The target is a bacterial DUF309 domain-containing protein.

Target sequence: MSAPVPTTDPGFPAQWLELAEGICERFYEEFPDHDERYGERGRAYCAHDNAYLVAWLVDALGLAGHASFARNVSWLRGLLEARNFPMEAFRRNLTLVGDAVTRVRPDDAETIARLVAAAGES

Starting minibinder sequence: SLSEEEKREVRELMFEAAVEEIKKNYPELSEEIAEKAAEAVLKRFAEDYPAELFEQQAEVVIETGDKSLIKALIQRLVAEGVVEDFLN

The predicted pose of the binder on its target:
């Protein structure tokens, strides 16, 4: 029996899921030791978290408002920190999220950079 | 601040999210067992997070309908093996 993995919500737009996949590909290129450290299940967690991170950032650019991204990120960061996930890697992951969303929302690049920076601060 | 009824409504949404995730990962479990496992997941949520997380998120859910953070965290907790621990 395979171990459980977190569900990526099937209601996400395919575009957000594709962005999350690309973020995870880049993340593992930059942190290749994470395959050994976290195994195949680690990639499932990456896909799950990044789908939500993309959605939260896009929502913050719209009706959810700018503060919503940092608010959501702070609780996810707390979960990861409690499980000893490296915070430097998490902060880099947030930058990758910002880069990915900027590619589809280039006119929002400056705002995205500010939201990512704010979310990365403790 | 939220009424006790509003807080109860949000706890019901958390429970439903946990049951849904459990059924996806453990489709062989009966509804009754999945619901008991969902209670274990919510207990773990309360152990891992301060009460302030629930209160903040309950307000967000009631005011905006946005339950995405709650869903994300519940989905992670189910994947971390809380259900396996409950069953053993």
């Amino acid at each position: 029996m395979s171990a459980p993995v977190p569900t990526t919500d099937p209601g996400f737009p395919a575009q957000w899921l594709e962005l999350a996949e690309g973020i995870c590909e880049r993340f593992y290129e930059e942190f290749p030791d994470h395959d050994e450290r976290y195994g195949e299940r680690g990639r499932a967690y990456c896909a799950h978290d990044n789908a939500y991170l993309v959605a939260w950032l896009v929502d913050a650019l719209g009706l959810a408002g700018h503060a919503s991204f940092a608010r959501n990120v702070s609780w996810l960061r707390g979960l990861l920190e409690a499980r000893n996930f490296p915070m430097e890697a998490f902060r880099r992951n947030l930058t990758l999220v910002g880069d990915a969303v900027t590619r589809v929302r280039p006119d929002d690049a400056e705002t995205i950079a500010r939201l990512v920076a704010a979310a990365g601060e403790s | 601040s939220l009424s006790e009824e509003e807080k109860r409504e949000v706890r019901e949404l958390m429970f439903e999210a946990a049951v849904e995730e459990i059924k996806k990962n453990y489709p062989e479990l009966s509804e009754e067992i999945a619901e008991k496992a969902a209670e274990a997941v919510l207990k773990r949520f309360a152990e891992d997070y301060p009460a302030e997380l629930f209160e903040q998120q309950a307000e967000v859910v009631i005011e905006t309908g946005d339950k995405s953070l709650i869903k994300a965290l519940i989905q992670r907790l189910v994947a971390e093996g809380v259900v396996e621990d409950f069953l053993n």

All structures and outcomes described here came from computational prediction, and real binding may differ.

Q56N/A72H/R76H vs. the parent, the starting design (predicted binding): advantage to the parent. In binder helix 3, Gln56 had reached target Arg71 and Trp75, while the shorter Asn held no lasting contact. In helix 4, His72 kept alanine's contacts with target Tyr52 and Trp56 and added His48 and a hydrogen bond to Asp49. His76 traded arginine's salt bridge with target Asp49 for a hydrogen bond. The cost could not be assigned to any one mutation.

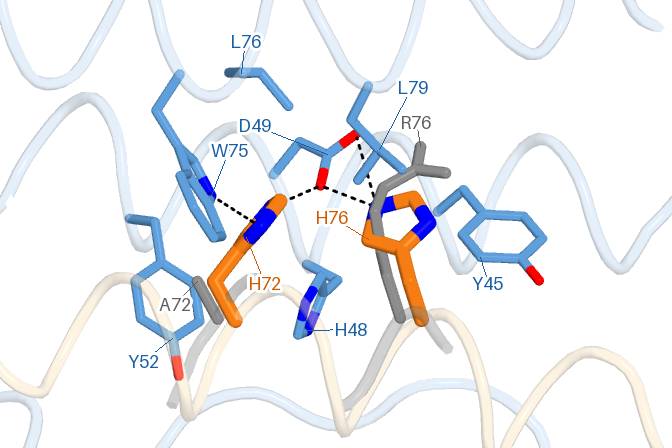
R76H and A72H near target Tyr45, His48, Asp49 and Tyr52, with old side chains in gray, new ones in orange and target residues in blue. Each close-up shows one of several predicted models, with close polar atoms joined by dashes; the discussion ignores those that don't recur across predictions.

L53H/S68I/K71N vs. the parent: predicted to be much weaker. The variant could not be placed reliably on the target. In the parent, binder Leu53 had rested on target Trp75, Ser68 had hydrogen-bonded to target Trp56, and Lys71 had paired with target Asp9. The mutations took away a greasy side chain, a hydroxyl and a positive charge, any of which may have mattered.

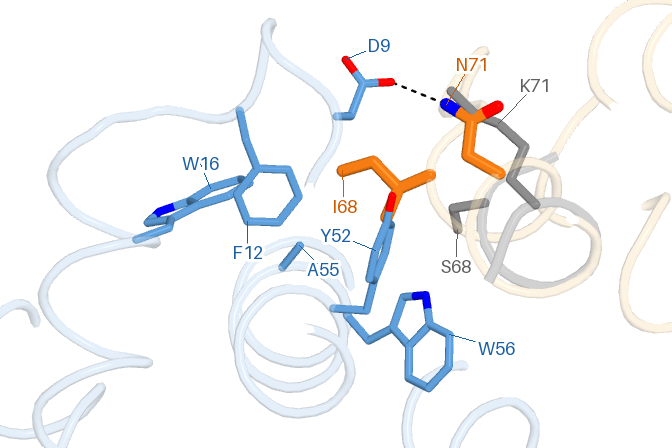
S68I and K71N with target Asp9, Tyr52 and Trp56.

For the S68F/R76K variant, the predicted verdict was a severely impaired binder. No dependable binding mode emerged. Phenylalanine at binder position 68 was far bulkier than serine and could not hydrogen-bond to target Trp56. Lysine at 76 preserved the charge facing target Asp49, but lacked the flat guanidinium group of the arginine that had lain against target Tyr45 and Leu79.

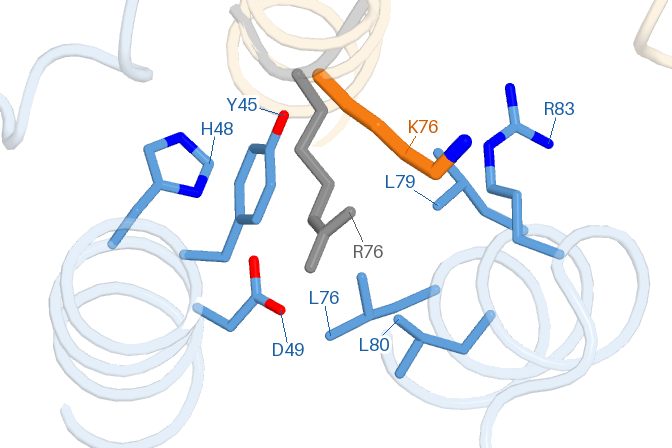
R76K, laid onto the parent's pose, with target Tyr45, Asp49 and Leu79.

D48E/A72M/Q75E vs. the parent (predicted binding): advantage to the variant. Binder Met72 extended beyond alanine's contacts with target Tyr52 and Trp56 to reach His48 and Leu76. A long, flexible, nonpolar side chain plausibly filled this largely aromatic pocket better. Binder Glu48 kept the salt bridge to target Arg83, and Glu75 kept glutamine's hydrogen bonds to target His48 and Tyr52. Met72 made the most visible difference, although it was not tested alone. This variant became the parent.

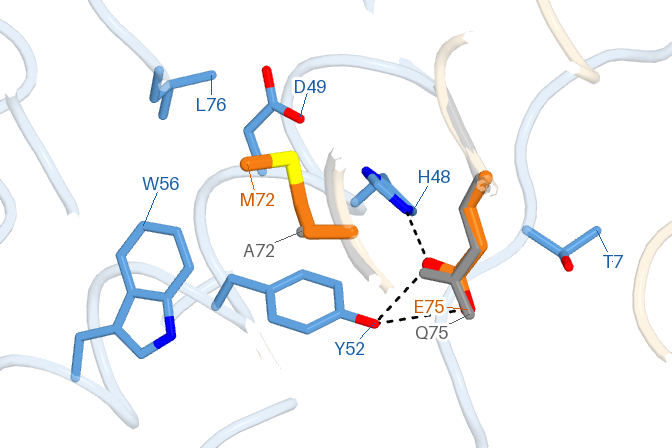
A72M and Q75E with target His48, Tyr52, Trp56 and Leu76.

E35L/L69A/A79S vs. the parent: weaker in the prediction. Binder Leu69 had lain across target Trp56, Asn72 and Trp75, whereas alanine reached only Trp75, so lost hydrophobic packing was a likely cost. Binder Ser79 retained the backbone hydrogen bond to target Arg41 and swapped packing on Tyr45 for a hydrogen bond. Position 35, in binder helix 2, stayed off the interface.

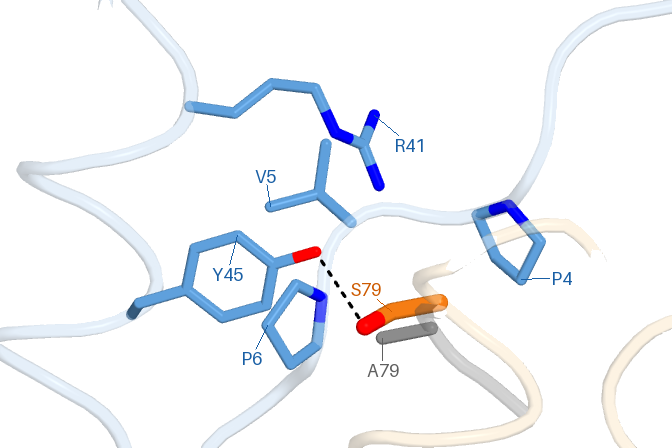
A79S with target Pro6, Arg41 and Tyr45.

The verdict on P50A/Q56Y/E80L was a binder predicted to be badly impaired. Its position on the target was uncertain. Binder Pro50, in a loop, had touched target Trp75, Gln56 had contacted target Arg71 and Trp75, and Glu80 had formed a salt bridge with target Arg83. Leucine could not replace that charge pair, and tyrosine may have been too large for the site, but this step did not separate the effects.

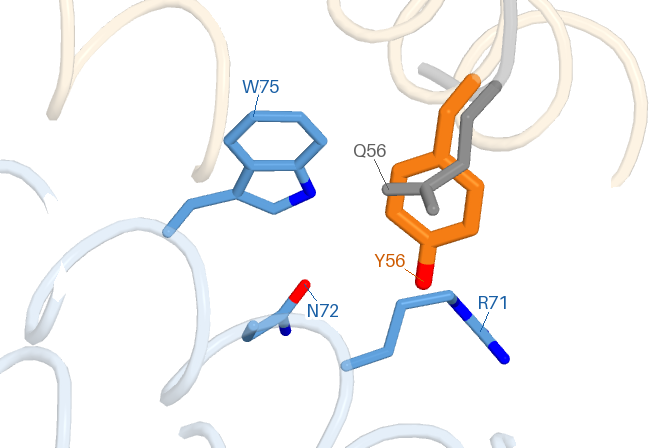
Q56Y, laid onto the parent's pose, with target Arg71, Asn72 and Trp75.

L73Y/R76K vs. the parent (predicted binding): a large advantage to the parent. The model gave no trustworthy complex. Binder Leu73 had only grazed target Leu79, and tyrosine put a larger, more polar group in its place. Lys76 again replaced the arginine beside target Tyr45 and Asp49. Both lysine variants had fared badly, but each carried a second mutation in helix 4 that could have been responsible.

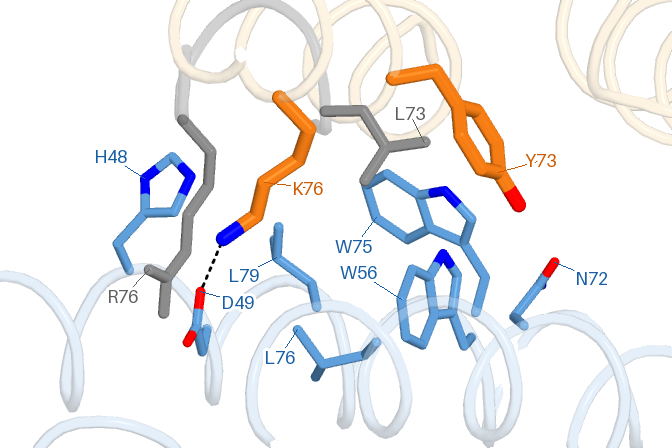
R76K and L73Y with target Asp49, Trp75 and Leu79.

L73Y/E75G vs. the parent: far weaker, as modelled. Binder Tyr73 packed against target Leu79, but Gly75 gave up the hydrogen bonds to target His48 and Tyr52 and only brushed His48. Losing these polar anchors probably hurt, and glycine also tends to destabilize a helix. Tyr73 remained a suspect too, having now appeared in two poor variants.

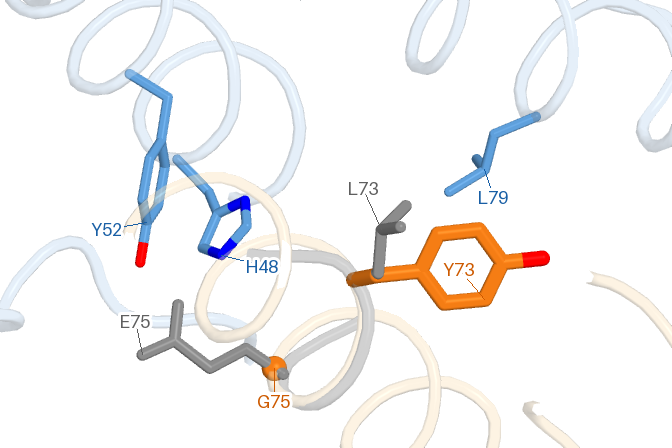
E75G and L73Y with target His48, Tyr52 and Leu79.

For L53Y/M72L, the computed verdict was a strongly impaired binder. Binder Leu72 touched the same target residues as methionine had: His48, Tyr52, Trp56 and Leu76. In helix 3, Tyr53 exchanged leucine's packing on target Trp75 for a hydrogen bond to its backbone and a contact with Gly78. Poorer cover of that tryptophan, or a poorer fit of branched leucine in the pocket, was possible, but the contacts did not account for so large a drop.

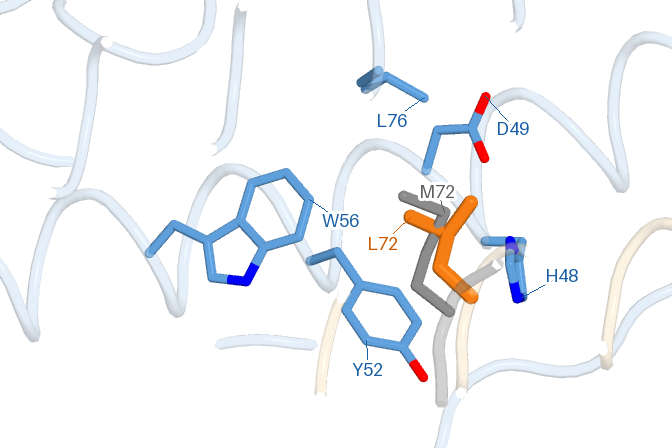
M72L with target His48, Tyr52, Trp56 and Leu76.

M72D/L77W vs. the parent (predicted binding): advantage to the parent, by a wide margin. The variant found no convincing placement. Aspartate at binder position 72 would have put a negative charge into the aromatic pocket, close to target Asp49, which seemed a poor match. Binder Leu77 had made no consistent contact with the target, and a tryptophan there may have disturbed the binder's own packing.

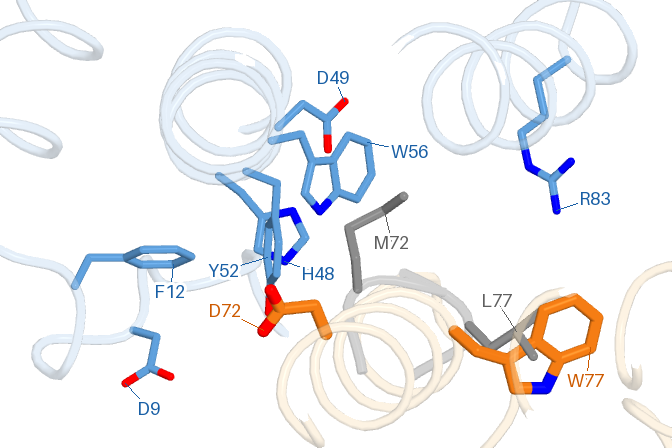
M72D and L77W, laid onto the parent's pose, with target His48, Asp49, Tyr52, Trp56 and Arg83.

S68V/M72T vs. the parent: expected to be much weaker. Binder Thr72 reached only target His48, leaving most of methionine's pocket unfilled. Val68 sat against target Tyr52 and Trp56 but lost serine's hydrogen bond to the tryptophan. Isoleucine, phenylalanine and valine at 68 had now all accompanied large losses, which suggested that the small hydroxyl side chain mattered.

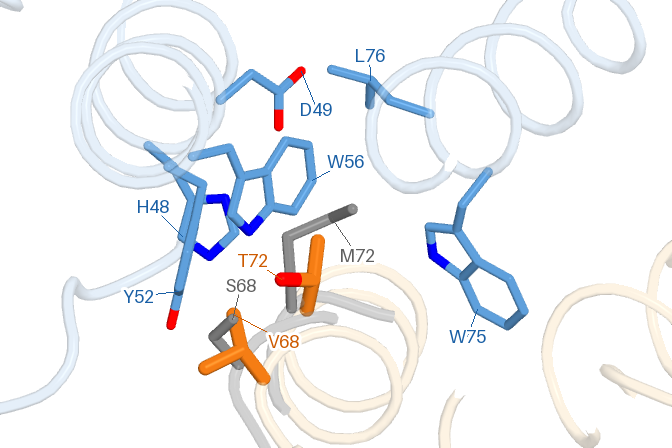
M72T and S68V with target His48, Tyr52 and Trp56.

The A34V/L69M variant drew the verdict of an improved binder in the prediction. Binder Met69 lay on target Asn72 and Trp75, though without leucine's contact with Trp56 in this model. Val34, in helix 2, stayed away from the target. Elsewhere, binder Tyr49 gained packing on target Leu79 and Ala82 and a hydrogen bond to Arg83, while binder Pro50 and Gln56 let go of target Trp75. Much the same rearrangement had occurred with E35L/L69A/A79S, so it could not explain the gain alone. Methionine may simply have fitted well against the tryptophan. Both mutations were carried forward.

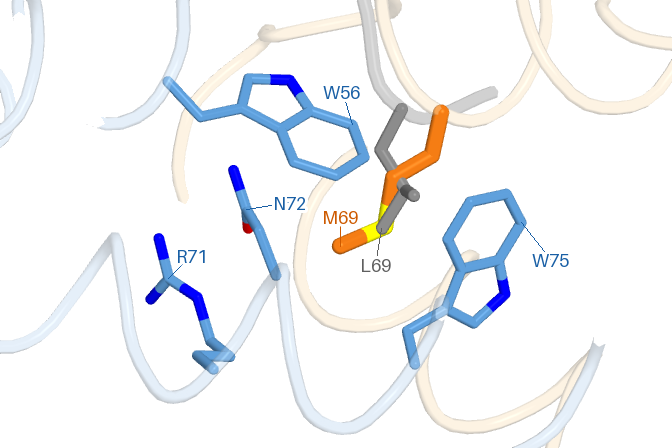
L69M with target Trp56, Asn72 and Trp75.

D66G/K67L vs. the parent (predicted binding): the parent by a long way. Neither binder position held a contact with the target before or after, yet the binder shifted, and its Glu48 and Tyr49 lost their polar links to target Arg83. Position 66 lay in the loop leading into helix 4 and position 67 at the start of that helix. Aspartate often caps a helix from such a spot, so glycine may have loosened the main binding helix.

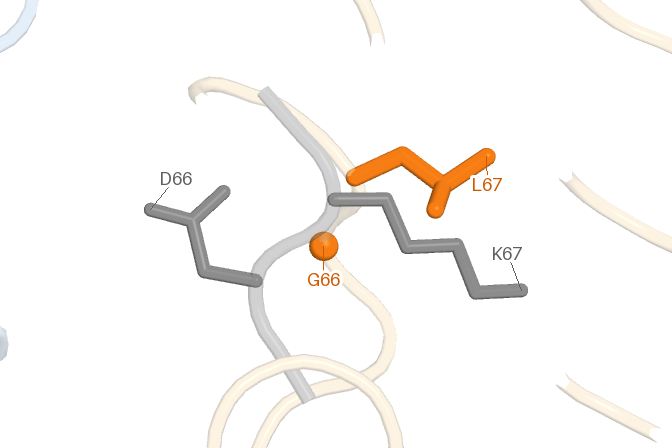
K67L and D66G, with no target residue close enough to be drawn.

Q57M/K67L vs. the parent: predicted to be stronger. In binder helix 3, Met57 lay on target Trp75 as glutamine had, offering a more hydrophobic surface to the indole ring. Leu67 still did not engage the target. Binder Lys24 gained a hydrogen bond to target Thr7, and binder Glu75 gained a contact with target Thr8. Since K67L was compatible with an improvement here, D66G looked the likelier cause of the previous loss. This variant became the parent.

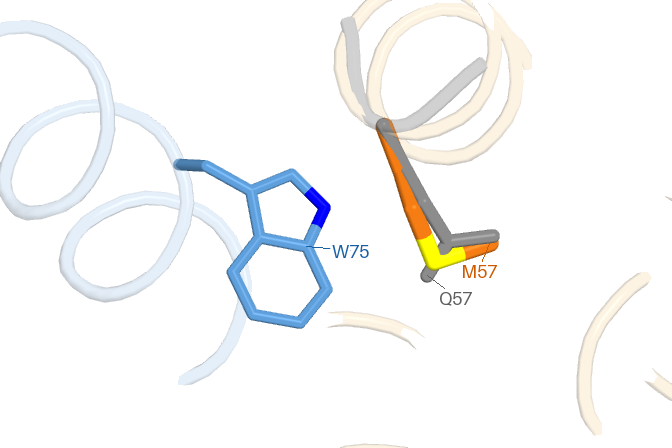
Q57M with target Trp75.

For M72G/E75D/E84M, the modelled verdict was a greatly impaired binder. Binder Gly72 emptied the pocket, leaving only a backbone hydrogen bond to target Tyr52. Asp75, shorter than glutamate, held target His48 but no longer reached Tyr52, Thr7 or Thr8. In helix 5, Met84 lost glutamate's hydrogen bond to the backbone of target Ala3. The salt bridge from binder Lys71 to target Asp9 also disappeared. The vacated pocket was a plausible main cause among these losses.

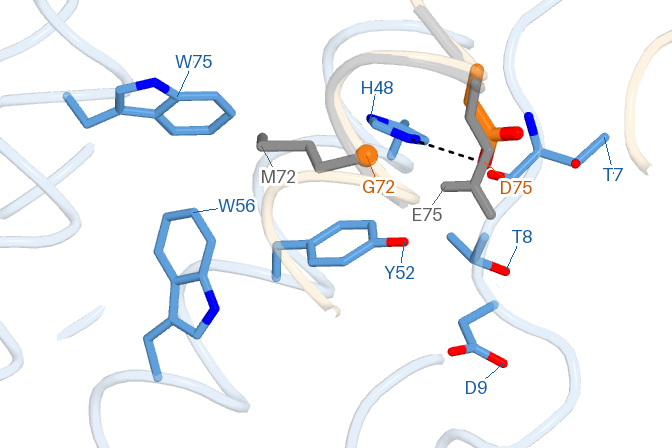
E75D and M72G with target Thr7, Thr8, His48, Tyr52 and Trp56.

K24M/M72F vs. the parent (predicted binding): a tie. Binder Phe72 covered everything methionine had, including target His48, Tyr52, Trp56 and Trp75, and also reached Leu79, so the pocket apparently had room for an aromatic ring. In helix 1, Met24 lost the hydrogen bond to target Thr7 and only skimmed Pro10. The mutations may have been neutral or may have offset each other. The parent was kept.

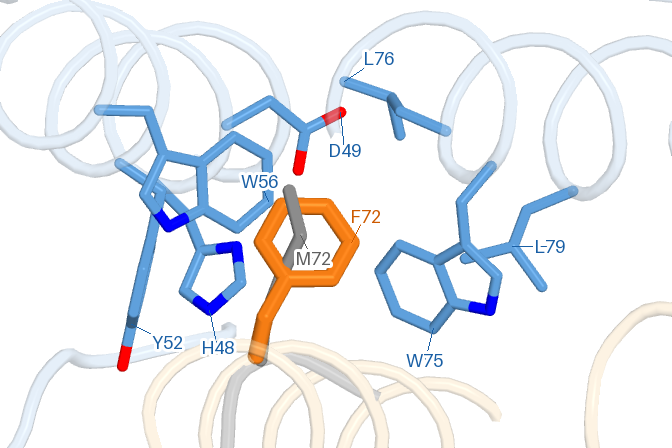
M72F with target His48, Tyr52, Trp56, Trp75 and Leu79.

M57L/A79P vs. the parent: equivalent in the prediction. Binder Leu57 took over methionine's place on target Trp75, consistent with either nonpolar side chain serving there. Pro79 kept the backbone hydrogen bond to target Arg41 and the contacts with Val5 and Pro6, and added Pro4. Proline usually disrupts a helix, but was perhaps tolerated this near the end of helix 4. Neither mutation was adopted.

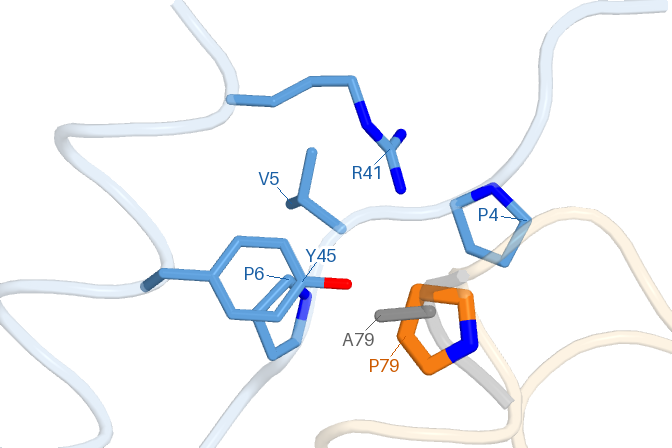
A79P with target Pro4, Val5, Pro6 and Arg41.

The predicted verdict on E28N/V78I was an equivalent binder. In helix 4, the larger Ile78 turned a glancing contact with target Pro4 into firmer packing, while binder loop position 28 remained clear of the target. Hydrogen bonds from binder Lys24 to target Thr7 and from binder Glu84 to target Ala3 dropped out. Contacts along the target's N-terminal tail seemed to be exchanged without net benefit, and the parent stayed.

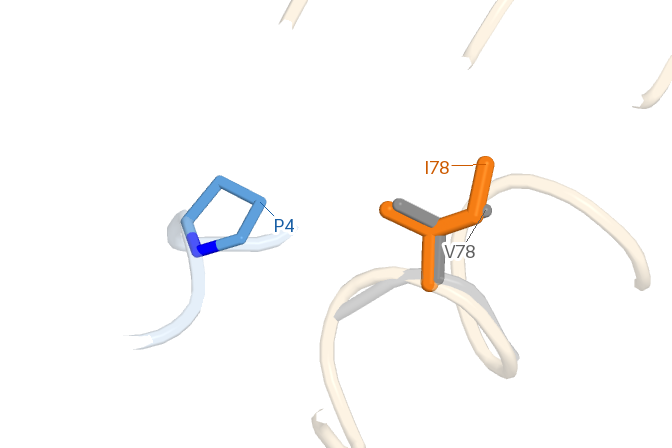
V78I with target Pro4.

K24P/Y49F/R76L vs. the parent (predicted binding): a tie. Binder Pro24 lost the hydrogen bond to target Thr7. Phe49 kept tyrosine's packing on target Leu79, Ala82 and Arg83 without the hydrogen bond. Leu76 still lay on target Tyr45 and His48 but could not pair with Asp49. These polar links therefore appeared dispensable in this parent as long as the packing at 49 and 76 remained, and a lost salt bridge was a doubtful explanation for the earlier His76 and Lys76 results. The mutations were not retained.

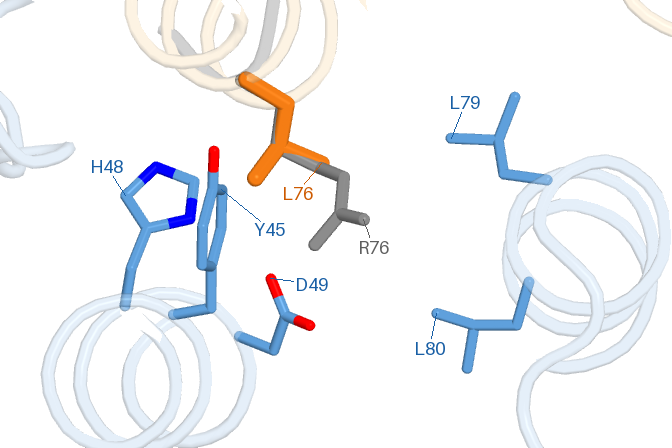
R76L with target Tyr45, His48, Asp49 and Leu79.

The best design overall carried A34V/D48E/Q57M/K67L/L69M/A72M/Q75E. It was predicted to bind far better than the starting design, and its interface was modelled with confidence.

Final sequence: SLSEEEKREVRELMFEAAVEEIKKNYPELSEEIVEKAAEAVLKRFAEEYPAELFEQMAEVVIETGDLSMIKMLIERLVAEGVVEDFLN

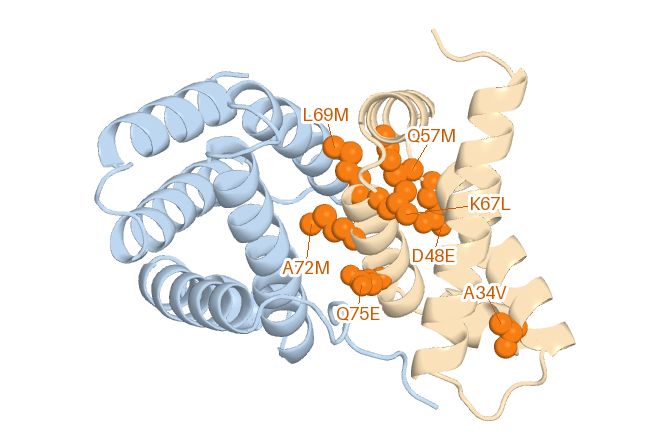
The whole final complex, with the target in pale blue, the binder in pale orange and side chains that differ from the start as orange spheres.

Against this target, the predictions favored a binder built around helix 4. Binder position 72 did best with a large nonpolar side chain, Met or Phe, in the pocket formed by target His48, Tyr52, Trp56 and Leu76. Beside it, the favored residues were Glu at 75, long enough to hydrogen-bond to both target His48 and Tyr52, and Ser at 68, bonded to target Trp56. Target Trp75 was best covered by aliphatic binder side chains: Leu53, Met or Leu at 57, Met69 and Leu73. Binder position 76 accepted Arg or Leu against target Tyr45, position 49 accepted Tyr or Phe against target Leu79 and Ala82, and position 79 accepted Ala or Pro near target Arg41. The best design also kept salt bridges from binder Glu48 and Glu80 to target Arg83, and from binder Lys71 to target Asp9.

The predictions disfavored Gly, Thr or Asp at binder position 72, Gly or Asp at 75, hydrophobic replacements for Ser68, His or Tyr at 53, Ala at 69, Tyr at 73, Lys or His at 76, and Gly at 66 ahead of the binding helix. Each of these came with other mutations, so the recurring patterns are firmer guides than any single substitution.